# Variants of a minibinder against LprB

The target is the putative lipoprotein LprB from Mycobacterium bovis.

Target sequence: CSDSGDNKPGATIPSTPANAEGRHGPFFPQCGGVSDQTVTELTRVTGLVNTAKNSVGCQWLAGGGILGPHFSFSWYRGSPIGRERKTEELSRASVEDINIDGHSGFIAIGNEPSLGDSLCEVGIQFSDDFIEWSVSFSQKPFPPPCDIAKELTRQSIANSK

Starting binder sequence: NAMRINLRYRLRSLQKMVARMEKFLEDYREYYGDDDEDDDVKDTKKDLKTVRRQMKEIRELLA

In silico complex, binder last:
């Protein structure tokens, strides 16, 4: 085990530059510790480009294009999950409570008339933090988006420290 | 139509992404000062440019 406890800001520790009072959850590695290969295998979308990859989130697009499928991981430190849930309730076809590996959150489904339930987002709370995986397809056929979002979330929880 | 609605939702998602990246850079600067050498700072600045470009593309499609 070679977790180097480097005190450099923003790189390796749960105490990234402080921005809010509150109790933080665990540390999440970049992209929630999920590889590009795992995203490709789960979504079955080839040619994904990691168009953003930093300590607060990651984005994948097919060929880098904004009109295609979109997959993202987000790490919100010191932000209320309830605000995000309310935003989802205003725009998604459904938003429900979910528990993944003992952690509470929401699962939201987006519907497109020509595609059906083509979007799924899972948000999971950790103290005053939350993470969110977003899985969105732009054409049929696609694997069930919520199965993918839940699995990505399970892996990120398992990868957290 | 459905395409325009999807683009508006994606624009909102990108705005949230930008806000998180901007907050990270602001907090970093306030806590540690300017440091263009830090890998996370460099990655975040690069990603901000990318996501802002994506937002501009969407706005042009919606115009």
């Amino acid at each position: 085990c070679s977790d180097s406890g480097d005190n450099k800001p923003g790189a390796t520790i749960p105490s990234t530059p402080a921005n809010a009072e509150g109790r933080h959850g665990p540390f999440f590695p970049q992209c929630g510790g999920v590889s590009d290969q795992t995203v490709t295998e789960l979504t079955r979308v080839t040619g994904l480009v990691n168009t953003a990859k930093n300590s607060v989130g990651c984005q994948w697009l097919a060929g880098g294009g904004i009109l295609g499928p979109h997959f993202s991981f987000s790490w919100y430190r010191g932000s209320p999950i309830g605000r995000e849930r309310k935003t989802e309730e205003l725009s998604r076809a459904s938003v429900e409570d979910i528990n993944i590996d003992g952690h509470s959150g929401f699962i939201a489904i987006g519907n497109e008339p020509s595609l059906g339930d083509s979007l799924c987002e899972v948000g999971i709370q950790f103290s005053d933090d939350f993470i969110e995986w977003s899985v969105s397809f732009s054409q049929k056929p696609f694997p069930p988006p919520c199965d993918i979002a839940k699995e990505l979330t399970r892996q990120s929880i398992a990868n957290s420290k | 139509n459905a395409m325009r609605i999807n683009l508006r939702y994606r624009l909102r998602s990108l705005q949230k992404m930008v806000a998180r990246m901007e907050k990270f850079l602001e907090d970093y600067r306030e806590y540690y000062g300017d440091d263009d050498e830090d890998d996370d700072v460099k990655d975040t600045k690069k990603d901000l440019k990318t996501v802002r470009r994506q937002m501009k593309e969407i706005r042009e499609l919606l115009a």

Every structure and outcome here reflects a computed view of the interface, and none is a laboratory measurement.

Round 1. The likely effect of M17N is that predicted binding gets neither stronger nor weaker. In the binder's first helix, M17 rests against target Q59, whereas the shorter, polar asparagine only grazes target A52 and Q59. The methionine contact therefore seems to contribute little. The starting sequence remains the best design so far.

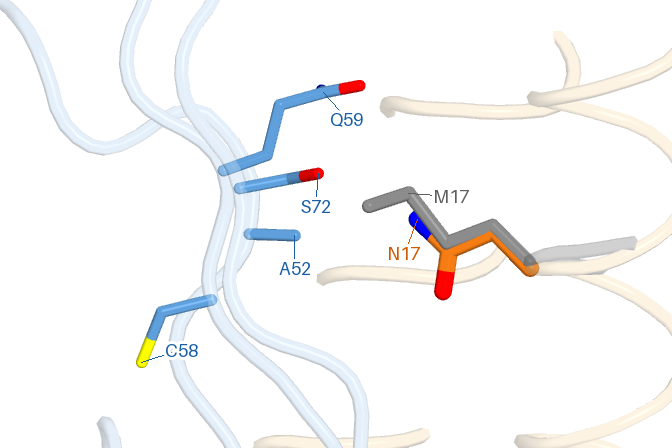
M17N beside target A52, Q59 and S72, with the old side chain in gray, the new one in orange and target residues in blue. Each close-up shows one of several predicted models, with close polar atoms joined by dashes; the text goes by what most predictions agree on, which may be fewer bonds.

Round 2. For D27Y, the prediction is that binding is down. Binder D27, late in helix 1, sits at the edge of target P17 and A18. Tyrosine lies against target P17 and A20, but the binder shifts, and its F24 leaves target V56. A bulky ring here may win local contact at the cost of the wider fit. The swap is dropped.

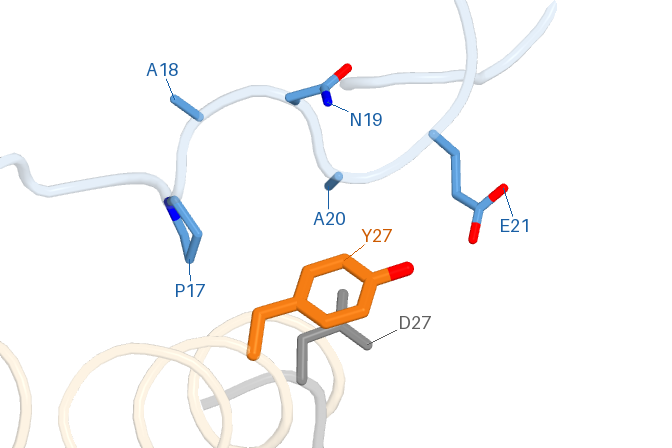
D27Y with the target stretch from P17 to E21.

Round 3. With F24Y, Y32M and D47H, the computed affinity falls sharply. In helix 1, tyrosine 24 keeps the contact with target V56, and residue 32 moves from target P9 to A18. In helix 2, histidine 47 preserves the aspartate's hydrogen bonds to target N54 and the K53 backbone, but also presses against those residues, and the binder changes position. Crowding at this target strand is plausible, although no swap is isolated. None is kept.

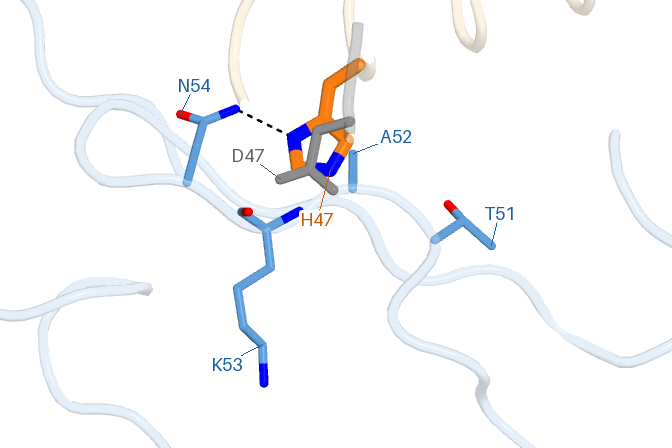
D47H with target T51, A52, K53 and N54.

Round 4. The expectation is that R10E, Y32D and Q54L together leave binding unchanged. In helix 1, glutamate 10 replaces the arginine's hydrogen bonds to the target backbone at I66 and G68 with bonds to target Q59 and H70. Aspartate 32 has no lasting partner. In helix 2, leucine 54 gives up a bond to target Q59 and nestles among target T51, L61 and I66. The binder shifts, gains and losses may cancel, and the set is not retained.

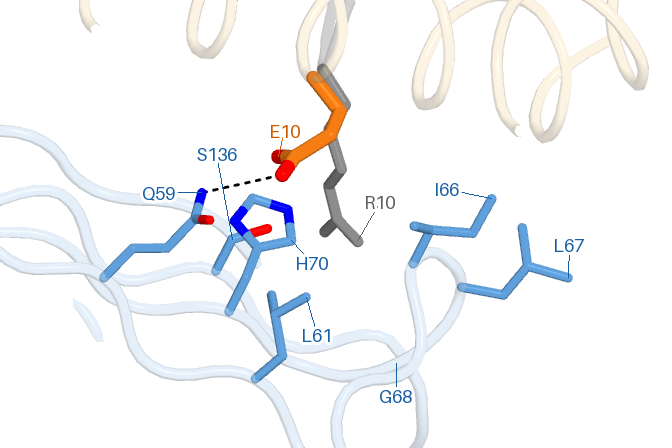
R10E with target Q59, I66, G68 and H70.

Round 5. Relative to the best design so far, the variant with M17N, D27L and D38R is predicted to bind worse. Asparagine 17 again loosens the contact with target Q59, and arginine 38, in the binder's loop, merely brushes target N7 and P14. Leucine 27 settles against target P17 and A18. Since M17N alone is neutral and D27Y alone is unfavorable, suspicion falls on the hydrophobic side chain at 27. The swaps are discarded.

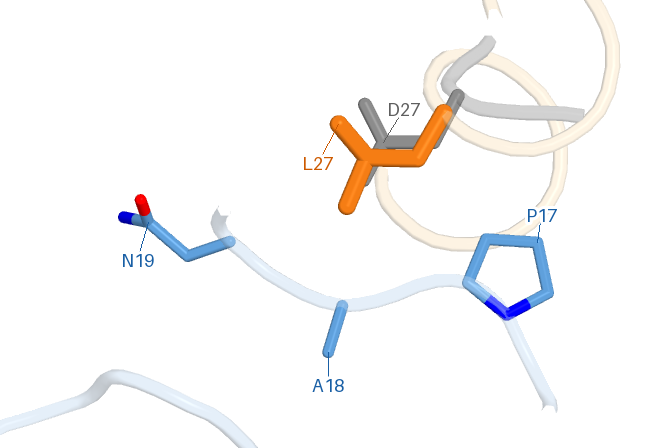
D27L with target P17, A18 and N19.

Round 6. The likely effect of R10L is stronger binding in the model. Arginine bonds to the target backbone at I66 and G68, whereas leucine fits against target L61, I66 and H70. This largely nonpolar patch probably suits a compact hydrocarbon better than a long, charged side chain. Binder N6 also leaves target E112 and forms hydrogen bonds to target H70 and the G68 backbone, perhaps making up for the arginine. This becomes the best design so far.

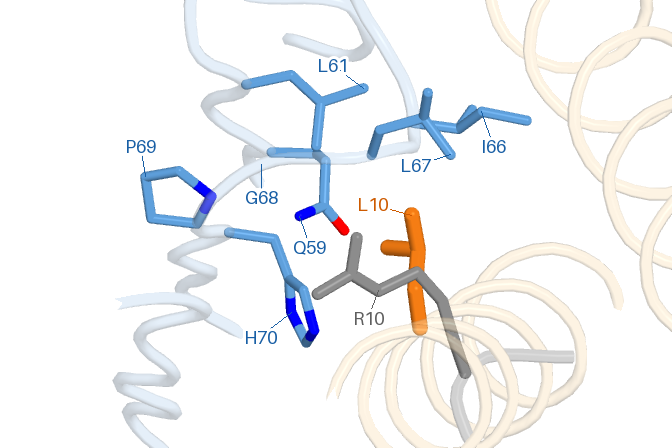
R10L with target L61, I66, G68 and H70.

Round 7. For L10Q, Y28F and Y31R, the prediction is that binding is far down. Glutamine 10 bonds to the target I66 backbone but loses target L61. The binder shifts, and its N6 loses the bonds to target G68 and H70. Farther along helix 1, phenylalanine 28 lacks the tyrosine's hydrogen bond to target K8, and arginine 31 skims target A18 and A20. A polar group at 10 is the likeliest cause given round 6, though the others may contribute. None is carried forward.

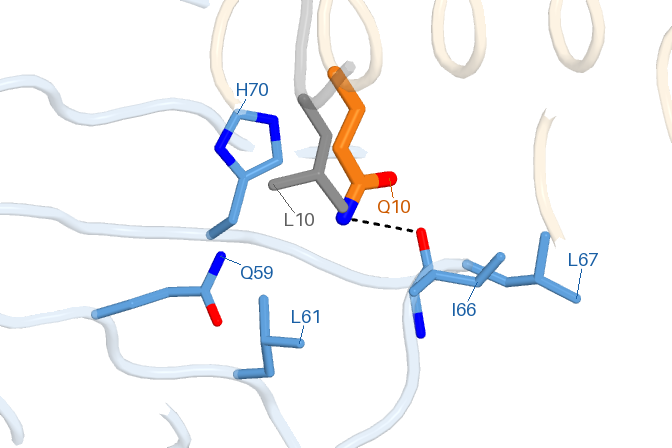
L10Q with target L61, I66 and H70.

Round 8. With I5T, Y31E and D47S, the predicted affinity rises slightly. Threonine 5, early in helix 1, touches target E112 as isoleucine does. Glutamate 31 reaches target P17 and bonds to the A18 backbone, where tyrosine has no stable contact. Serine 47 keeps the hydrogen bonds to target N54 and the K53 backbone with a smaller, uncharged group, which may be easier to bury. The credit cannot be divided, and all three swaps enter the best design so far.

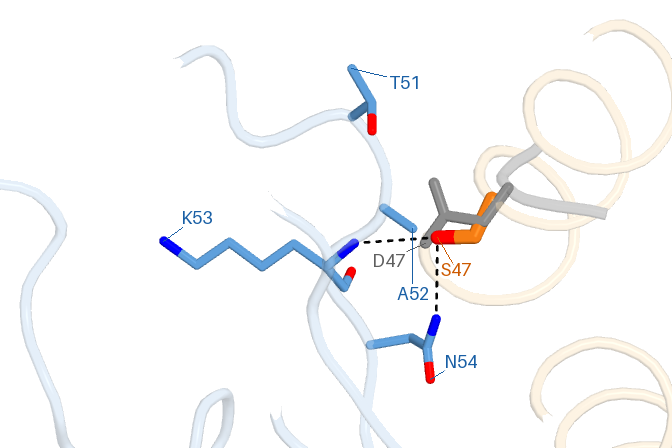
D47S with target T51, A52, K53 and N54.

Round 9. The expectation is that R12E and L14N, both in helix 1, strengthen binding slightly. Arginine 12 places a positive charge near target R92. Glutamate turns that repulsion into a salt bridge, although it lies near the negative target E88, which may limit the gain. Asparagine 14 replaces the leucine's nonpolar contact with target Q59 by a hydrogen bond. This round alone does not separate the swaps, and both are carried forward.

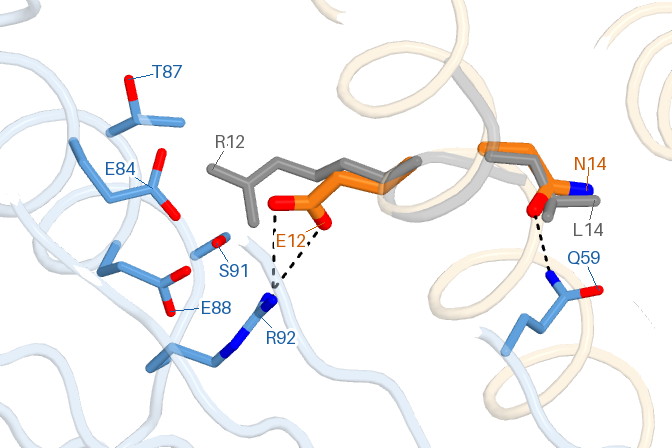
R12E and L14N with target Q59, E88 and R92.

Round 10. Relative to the best design so far, the combination of M21H, S47Q and E57M is predicted to bind worse. Histidine 21 bonds to target N54, which methionine simply touches, and methionine 57 makes fuller contact with target I66. Glutamine 47 keeps the serine's hydrogen bonds but adds bulk against target K53, while binder D43 loses target Q30 and N54. As in round 3, crowding along this strand is a possible but unproven cause. The set is rejected.

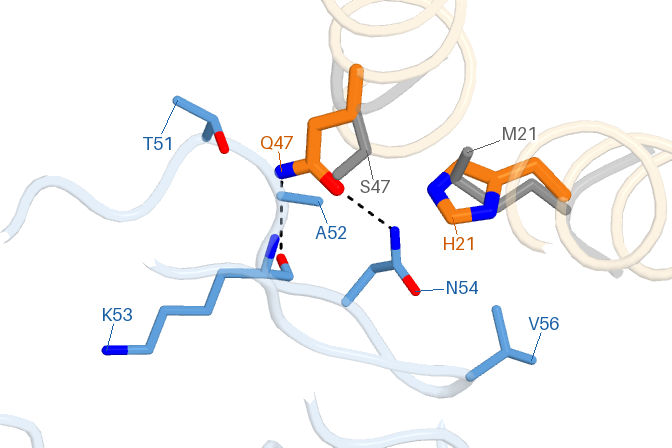
S47Q and M21H with target A52, K53, N54 and V56.

Round 11. The likely effect of Y9T is no change in modelled binding. In helix 1, the tyrosine ring lies against target R92 and L119. Threonine keeps the L119 contact, loses R92 and gains a hydrogen bond to target H70. The exchange appears even, suggesting that a ring is not essential here. Binder Y9 stays.

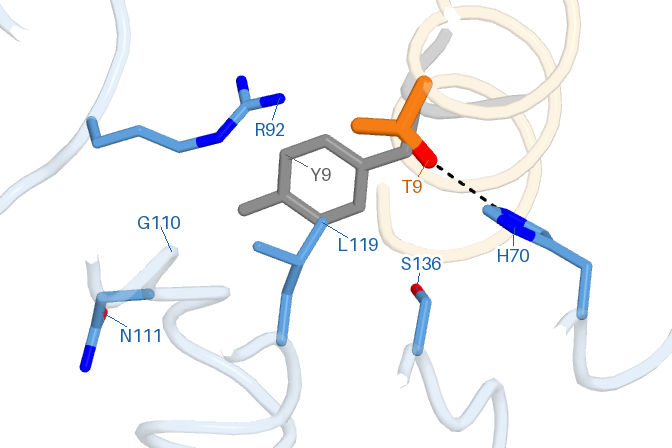
Y9T with target H70, R92 and L119.

Round 12. For N14L, the prediction is that binding is flat. Restoring leucine trades the hydrogen bond to target Q59 for nonpolar contact, and binder S13 bonds to that glutamine instead. Because this variant retains glutamate 12, the slight gain in round 9 probably owes more to R12E than to L14N. The best design so far keeps N14.

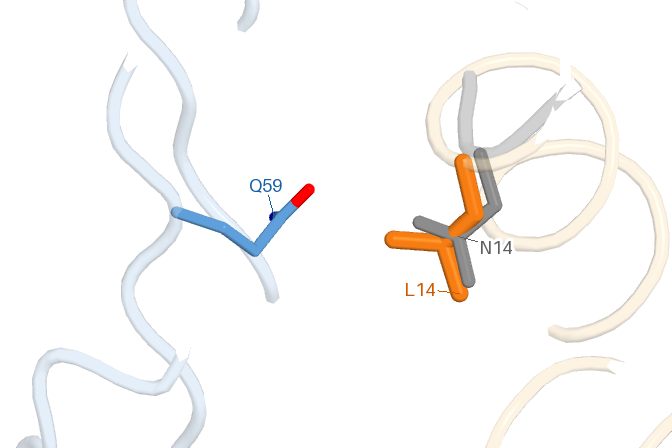
N14L with target Q59.

Round 13. With D40T and D43L, the computed affinity stays where it is. Both sit early in helix 2. Threonine 40 exchanges a hydrogen bond to target S55 for bonds to the target backbone at P9 and G10. Leucine 43 loses the bond to target Q30 and leans on target K53 and N54. Neither acidic group seems essential when other contacts replace it. The swaps are not adopted.

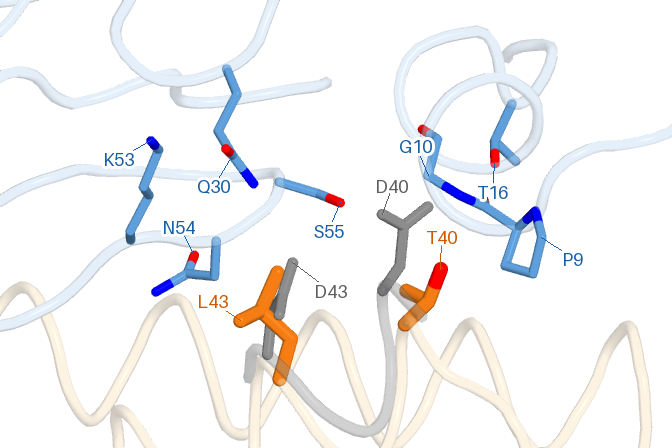
D40T and D43L with target P9, G10, Q30, K53, N54 and S55.

Round 14. The expectation is that M3L and D27E leave binding unchanged. Near the start of helix 1, leucine 3 covers target L67 as methionine does, preserving a hydrophobic pairing. Glutamate 27 approaches the like-charged target E21 without an evident net penalty. Taken with rounds 2 and 5, this suggests that position 27 tolerates acidic side chains better than large hydrophobic ones. Neither swap is kept.

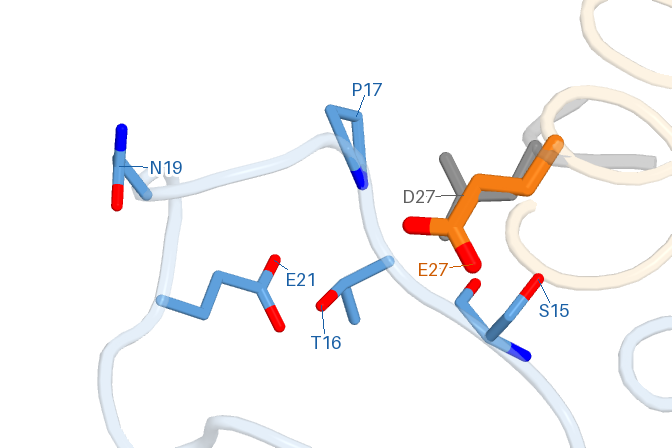
D27E with target P17, N19 and E21.

Round 15. Relative to the best design so far, the variant with Y9W and N14L is predicted to bind about the same. Tryptophan 9 leaves target R92 and spreads over target G110, N111 and L119, while leucine 14 again rests against target Q59. Since N14L alone is neutral, the larger ring appears to bring no net benefit. The pair is set aside.

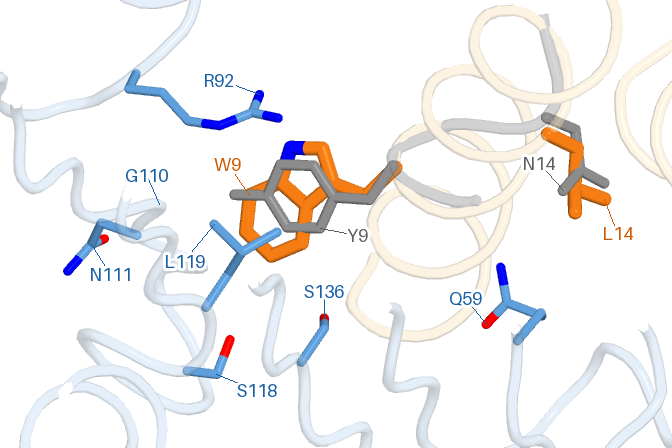
Y9W and N14L with target Q59, R92, G110, N111 and L119.

Round 16. The likely effect of F24Y is that computed binding holds steady. Tyrosine keeps the ring against target V56 and extends to target S15 and S55, but its hydroxyl gains no hydrogen bond to the target. This tolerance suggests that the large loss in round 3 comes from the other swaps, although the surrounding sequence now differs. Binder F24 is retained.

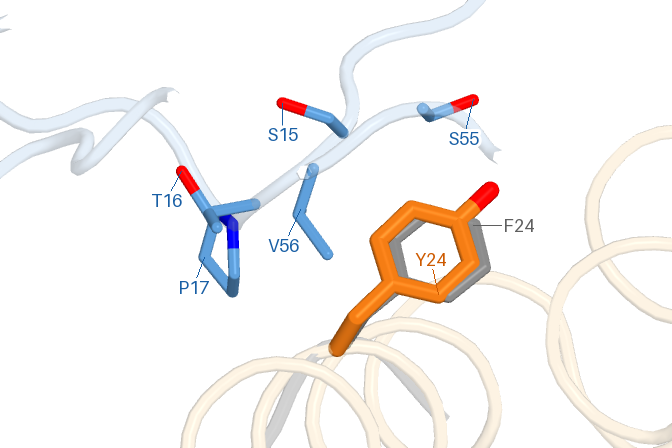
F24Y with target S15, S55 and V56.

Round 17. For N6V with Y9W, the prediction is that binding is flat. Valine 6 keeps a main-chain hydrogen bond to target H70 and contact with target S138, but loses the asparagine's side-chain bonds to target G68, H70 and S136. Tryptophan 9 sits as in round 15. The contacts do not explain why losing this polar network costs so little. Neither swap is carried forward.

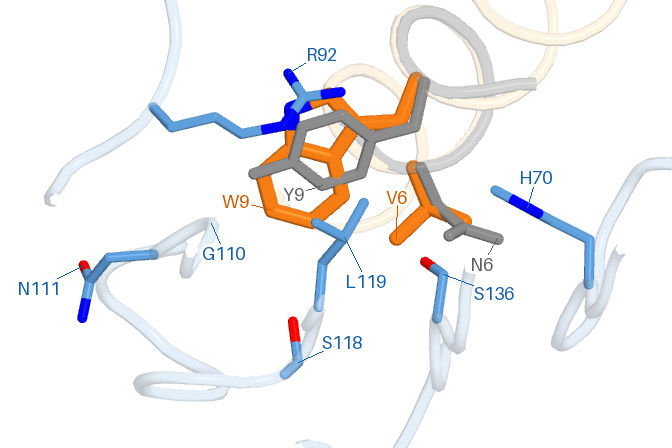
N6V and Y9W with target H70, G110, L119 and S136.

Round 18. With M3I, Y9W and E31R, the predicted affinity stays level. Isoleucine 3 scarcely reaches target L67, and tryptophan 9 again covers target G110, N111 and L119. Glutamate 31 has only a glancing contact with target A18, whereas arginine forms a salt bridge with target D6 and lies along target T12 to P14. This end of the target may be too mobile to reward such contacts. The best design so far is unchanged.

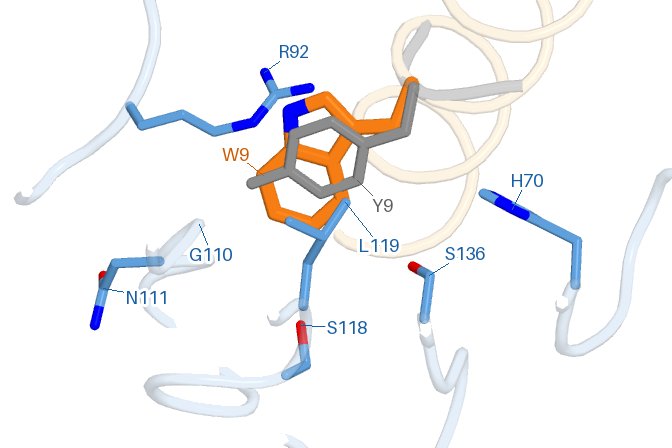
Y9W with target R92, G110, N111 and L119.

Round 19. The expectation is that N14M and D40H leave binding much as it is. Methionine 14, like leucine, touches target Q59 without a hydrogen bond. Histidine 40 loses the aspartate's bond to target S55 and makes only faint contact with target G10 and S55. Both positions again appear permissive, and the swaps are not kept.

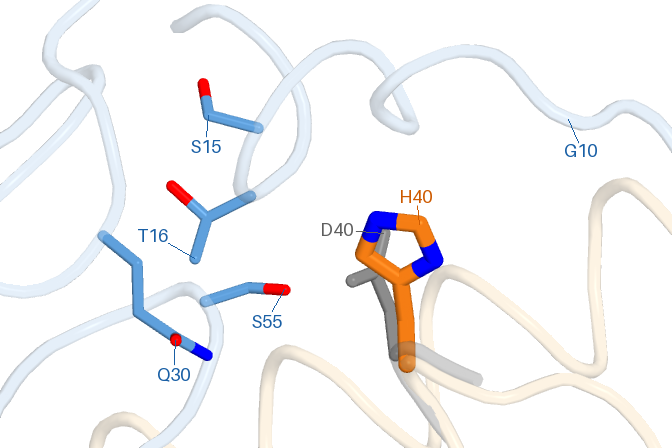
D40H with target G10, Q30 and S55.

The best design overall is that of round 9, which carries I5T, R10L, R12E, L14N, Y31E and D47S and is predicted to bind far better than the start.

Final sequence: NAMRTNLRYLLESNQKMVARMEKFLEDYREEYGDDDEDDDVKDTKKSLKTVRRQMKEIRELLA

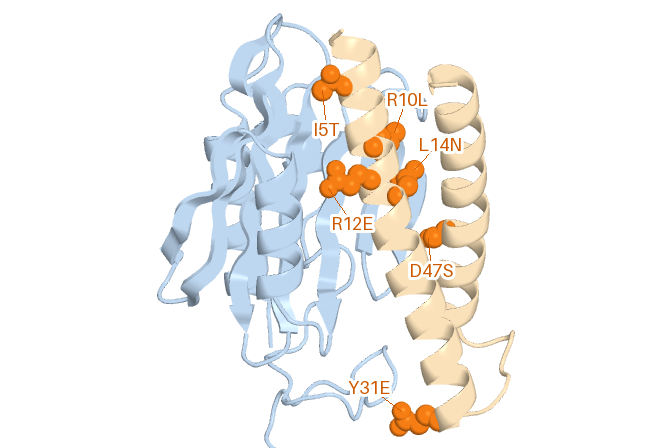
The final complex, with the target in pale blue, the binder in pale orange and side chains that differ from the start as orange spheres.

The predictions most clearly favor leucine at binder position 10, against target L61, I66 and H70. Binder M3, L7, I58 and L61 extend this hydrophobic contact around target I66 and L67. Weaker evidence supports an acidic residue at 12, facing target R92, and a small hydrogen-bonding residue at 47, beside target K53 and N54. In the modelled interface, binder K16 pairs with target E84 and E88, and binder R20 bonds to target V56, S74 and Y76, although no swap tests either.

Binder positions 9, 14 and 40 accept varied side chains, and 24 accepts phenylalanine or tyrosine against target V56. The predictions disfavor replacing leucine 10 with a polar residue, placing a large hydrophobic group at 27 and, judging only from combined swaps, adding bulk at 47. Extra contacts with the target's N-terminal stretch bring no consistent predicted gain.